The surface this binder covers is a stretch of beta strands and the adjoining C-terminal tail, set with tyrosines and lysines, on a SPOR domain-containing protein from Treponema. The binder is a 74-residue minibinder that lays two helices and nearby loops against it. All structures and binding effects here are computed rather than measured.

Target sequence: MKKMLSFLFMFALFGVLVKGQRMTPSGQYQYHSDYFKVNASSAKEAEAIAEGKYNAKFRGYFKIISSKATELKY

Starting binder: SKAQQIIQIAVAEARDLIEDLNKMDNQSKEEKKQIVKETFKSIVKSFLDDDGQDDDEEFQQQLEQALDELLKLL

Round 1 combines D16->Y in the binder's first helix with N26->D in the following loop. In silico, affinity falls far below that of the starting design, our reference. The original D16 forms a salt bridge with target K19, while N26 only grazes target Y29. The variant cannot be placed reliably on the target. Losing the charge pair is a plausible cause, but the two substitutions cannot be separated.

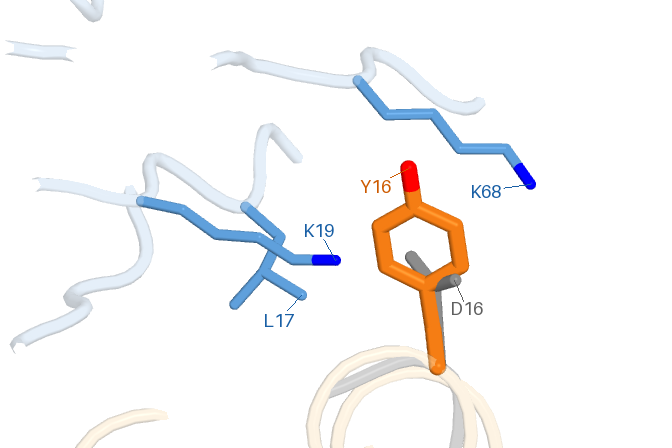
D16->Y overlaid on the reference pose, with the old side chain gray, the new one orange, and target L17, K19 and K68 blue. Each close-up shows one of several predicted models, with close polar atoms joined by dashes; the description keeps to bonds found in a majority of the models.

Round 2 makes I9->D and D16->E, both in the first helix. The variant is predicted to bind much worse. Binder I9 lies at the edge of target Y35 and L72, where a carboxylate may be unwelcome. Glutamate keeps the charge that pairs with target K19 but holds it farther out. There is no dependable pose to inspect.

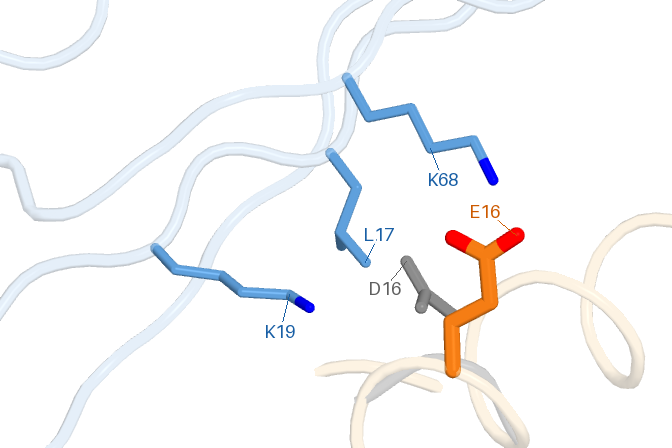
D16->E overlaid on the reference pose, beside target L17, K19 and K68.

Round 3 pairs I9->L with D16->E. As modeled, this appears to impair binding severely. Binder position 9 stays hydrophobic this time, yet the complex is again uncertain. Suspicion falls on the shared glutamate, whose reach may not suit target K19, although position 9 could also need isoleucine's shape.

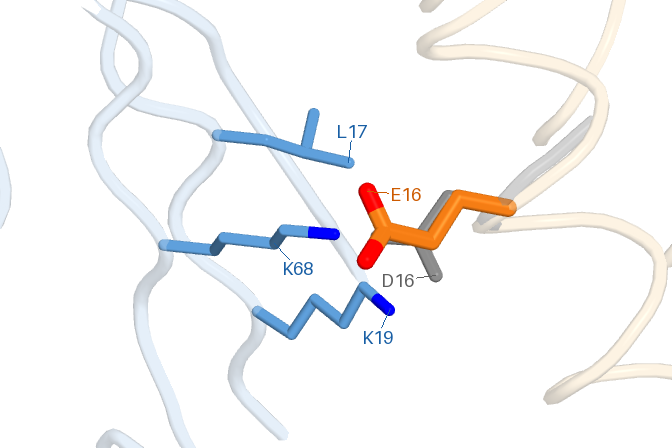
D16->E in this variant, laid onto the reference pose near target L17, K19 and K68.

Round 4 tries M24->D in the connecting loop and F47->H in the second helix. The computed binding call is a large loss. Methionine rests against target Y31, whereas aspartate finds no stable partner. Phenylalanine sits among target Y35, K37, L72 and Y74; histidine keeps these neighbors and hydrogen bonds to both tyrosines, but binder D50 loses its salt bridge to target K37. The new polar bonds may not repay the lost hydrophobic burial.

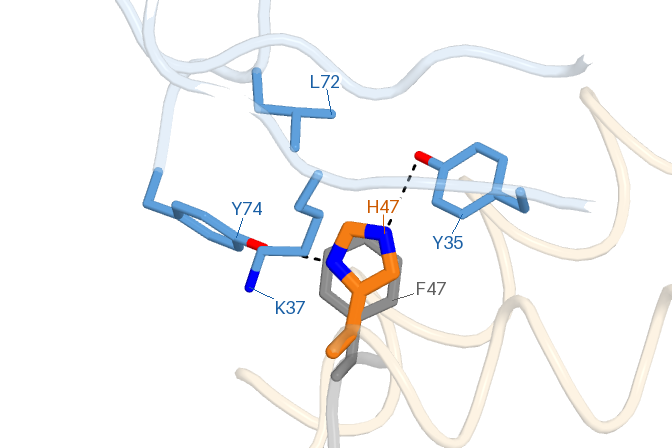
F47->H among target Y35, K37, L72 and Y74.

Round 5 introduces Q5->N and L17->R in the first helix. Calculated affinity declines steeply against the reference. Binder Q5 skims target Y74, and binder L17 lightly meets target L17, K19, Y31 and S33. An arginine so near a lysine could be repelled, but without a trustworthy pose that remains a guess.

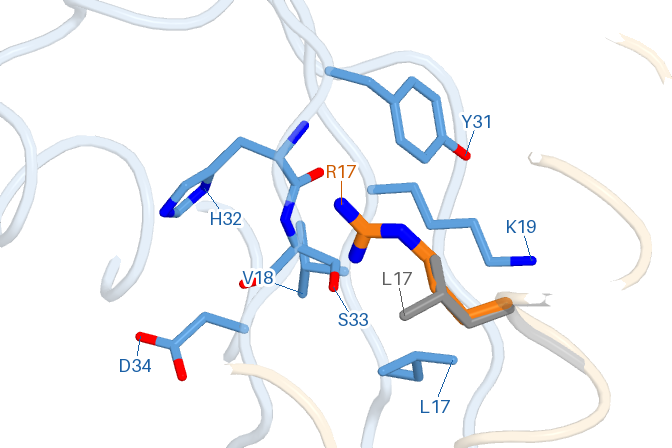
Binder L17->R overlaid on the reference pose, facing target L17, K19, Y31 and S33.

Round 6 is E13->A alone, in the first helix. The prediction is much weaker binding. Glutamate lies against target Y35, and trimming it to a methyl group presumably removes that support. No reliable complex emerges.

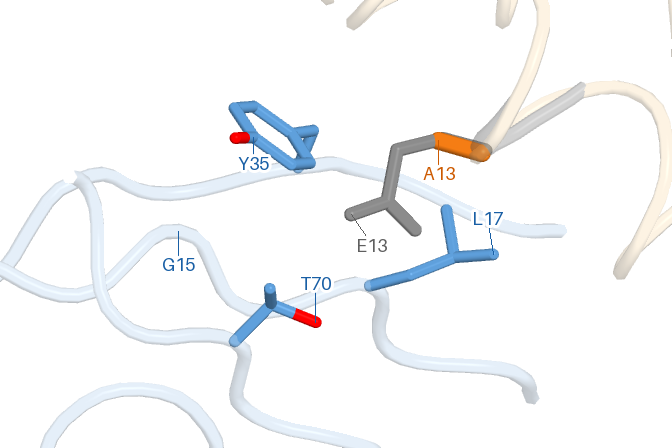
E13->A overlaid on the reference pose, near target L17, Y35 and T70.

Round 7 combines E13->D with D50->E in the loop after the second helix. Modeled binding suffers badly. Both charges are preserved, but the side chain against target Y35 gets shorter and the one paired with target K37 gets longer. Geometry may therefore matter, though the variant's placement is too uncertain to say where.

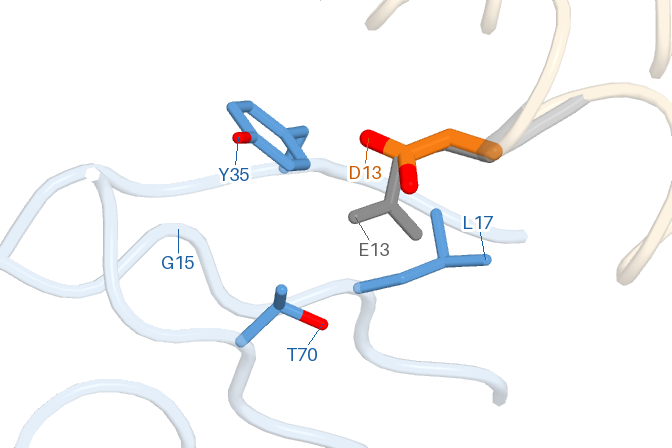
E13->D overlaid on the reference pose, near target L17, Y35 and T70.

Round 8 makes F47->I. The predicted binding call is a gain, and this variant becomes the reference. Where phenylalanine spreads across target Y35, K37, L72 and Y74, isoleucine leans on Y74 and makes a backbone hydrogen bond to K37. Binder I9 now reaches target Y74, and binder T39 settles against target S33, moving its hydrogen bond to that residue's backbone, while binder S46 gives up its packing against target K37. The smaller hydrophobic side chain seems to let both helices seat differently.

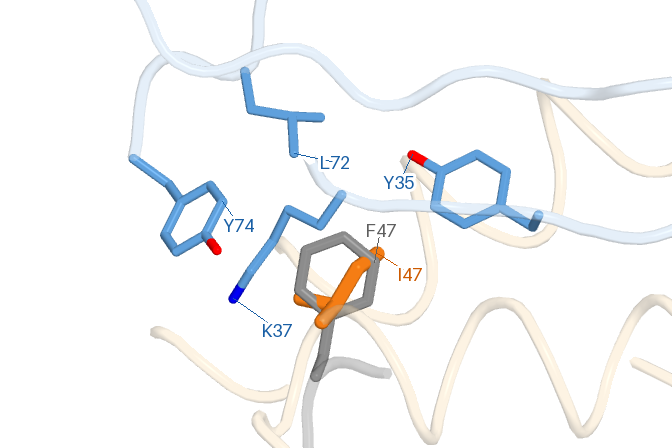
F47->I with target Y35, K37, L72 and Y74.

Round 9 tests D50->N on the new reference. In silico, affinity drops sharply. Binder D50 no longer has a persistent target partner in this reference, and the variant has no convincing pose, so contacts do not explain the result. Longer-range attraction to the target's lysines is one possibility.

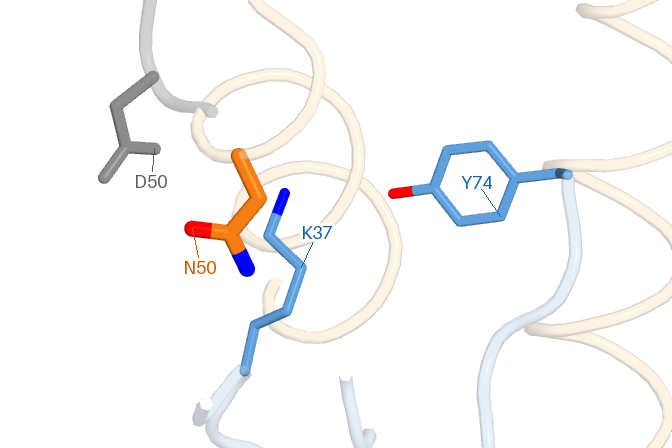
D50->N overlaid on the reference pose, near target K37 and Y74.

Round 10 is D16->N. The variant is expected to bind worse. The salt bridge to target K19 becomes a hydrogen bond, binder Q5 leaves target Y74, and binder L17 and L21 leave target Y31. Since asparagine is about the size of aspartate, the charge itself appears to be useful here.

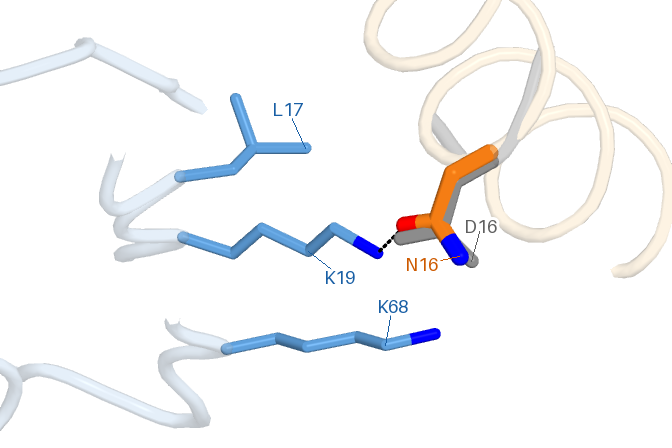
D16->N beside target L17, K19 and K68.

Round 11 makes E13->W. In the model, this greatly impairs binding. Tryptophan keeps the contact with target Y35 and extends to target G15, L17, K68, A69 and T70. However, binder Q5, I9 and L17 lose their hold on target Y74, L72 and Y31, respectively. The bulky ring may gain local contact by levering the rest of its helix away.

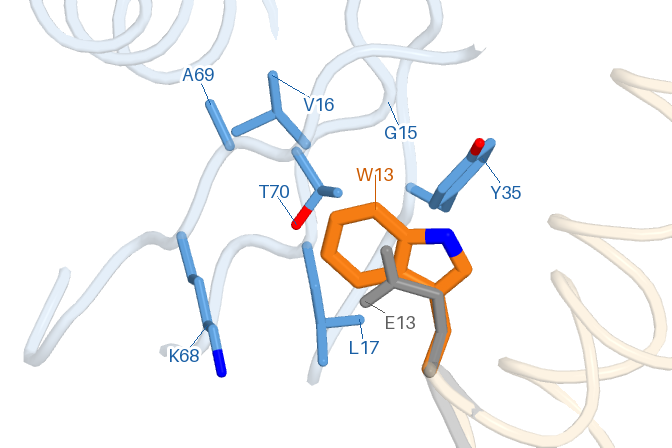
E13->W with target G15, L17, Y35, K68, A69 and T70.

Round 12 tries I43->M in the second helix. The computed verdict on binding is a heavy loss. Either side chain lies against target Y35, and binder T39 and S42 even add hydrogen bonds. On the other helix, though, D16 loses its salt bridge to target K19 and binder L17 parts from target S33. The longer, more flexible methionine may shift the binder at the first helix's expense.

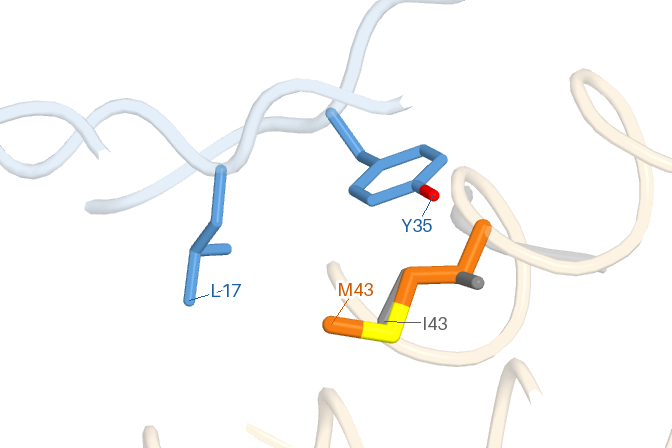
I43->M next to target L17 and Y35.

Round 13 combines E13->A and I47->L. Predicted affinity improves over the reference, and both substitutions are carried forward. Leucine keeps target Y74, recovers the Y35 and L72 contacts that phenylalanine had, and moves the backbone hydrogen bond from K37 to Y74. Alanine only brushes target L17 and Y35, while binder D16 adds a salt bridge to target K68.

The same E13->A does very poorly in round 6, alongside F47, so its effect may depend on how position 47 seats the binder. Leucine is never tested alone, so neither substitution can claim the gain.

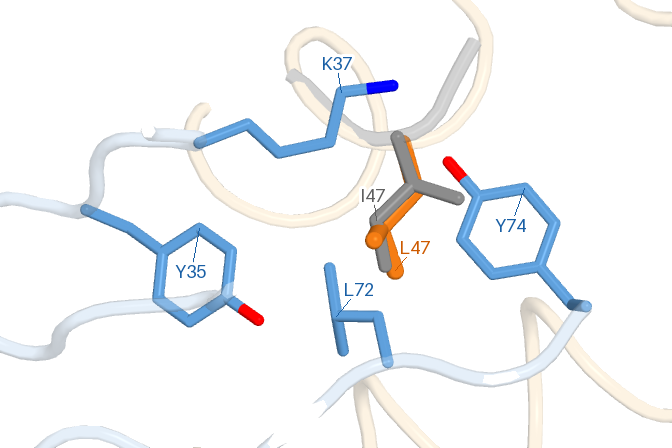
I47->L among target Y35, K37, L72 and Y74.

Round 14 makes L21->Q, late in the first helix. This variant is predicted to bind far worse. Leucine covers part of target Y31, but glutamine makes no lasting contact. Binder N26 picks up a hydrogen bond to that tyrosine, yet the D16 bridge to target K19 and the Q27 bond to the target Y29 backbone both go. The ring seems to prefer a nonpolar neighbor.

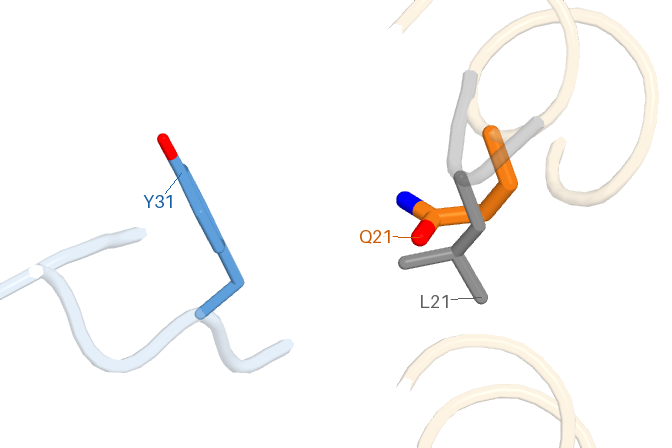
L21->Q beside target Y31.

Round 15 is L17->S on the binder. As modeled, it appears to weaken binding greatly. In the reference, this leucine fits against target Y31 and S33; serine scarcely reaches target L17 and K19. Binder T39 also trades packing against target S33 for a hydrogen bond. A small polar residue probably leaves this space underfilled.

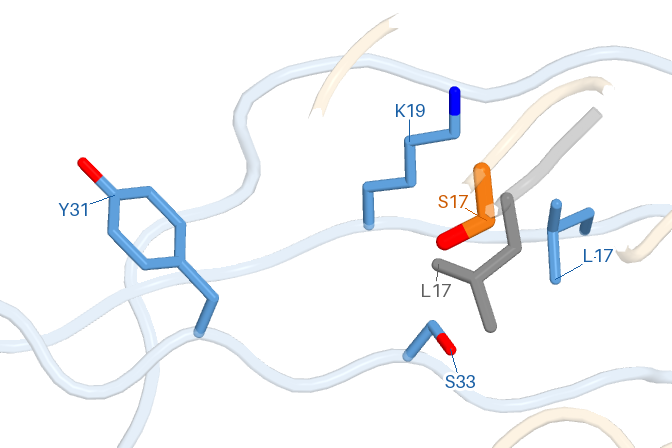
Binder L17->S facing target L17, K19, Y31 and S33.

Round 16 pairs L17->F with D20->T in the first helix. The predicted call on binding is a large loss. Phenylalanine meets target K19, H32 and S33 but misses Y31, and threonine reduces the salt bridge with target K19 to a hydrogen bond. Binder Q27 also releases the target Y29 backbone. Poor shape, lost charge or both could be responsible.

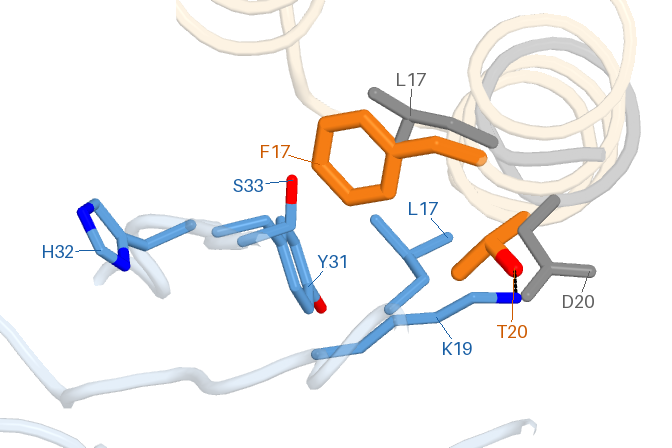
Binder L17->F and D20->T with target K19, Y31, H32 and S33.

Round 17 tests M24->D alone. In silico, affinity declines relative to the reference. As in round 4, aspartate abandons methionine's contact with target Y31. Binder A13 moves against target Y35, but D16 loses its bridge to target K19 and L47 loses target L72. This again suggests that target Y31 needs hydrophobic cover.

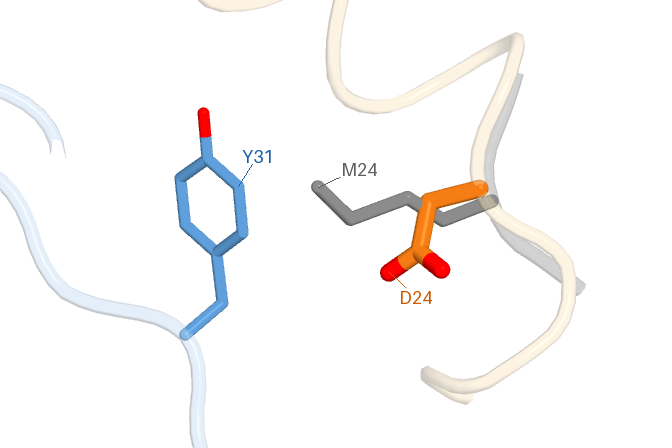
M24->D beside target Y31.

The best design overall comes from round 13 and differs from the start by E13->A and F47->L. It is predicted to bind far better than the starting binder, with a confidently modeled interface.

Final binder: SKAQQIIQIAVAAARDLIEDLNKMDNQSKEEKKQIVKETFKSIVKSLLDDDGQDDDEEFQQQLEQALDELLKLL

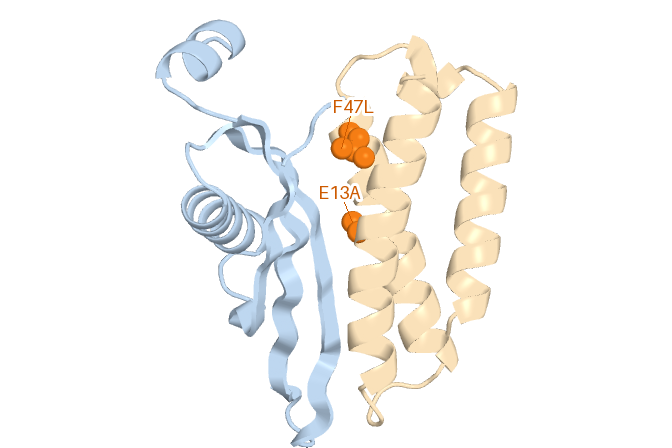
The final complex, with the target pale blue, the binder pale orange, and the side chains from E13->A and F47->L as orange spheres.

For this target, the predictions favor fitted hydrophobic side chains on its tyrosines and acids near its lysines. Binder L17, L21, M24 and I35 cover target Y31; I43, S46 and L47 meet target Y35; and L47 joins K2, Q5, I6 and I9 around target Y74. Position 47 does best with a medium aliphatic residue, particularly leucine accompanied by alanine at 13.

Aspartate is favored at binder 16, bridging target K19 and K68, and seems worth keeping at 20 and 50, while D49 pairs with target K37 in the final model. Binder Q27, S42 and S46 supply hydrogen bonds along the strands. The predictions argue against polar replacements around target Y31, neutralizing binder D16 or D50, tryptophan at 13 and methionine at 43, even when such changes create new contacts.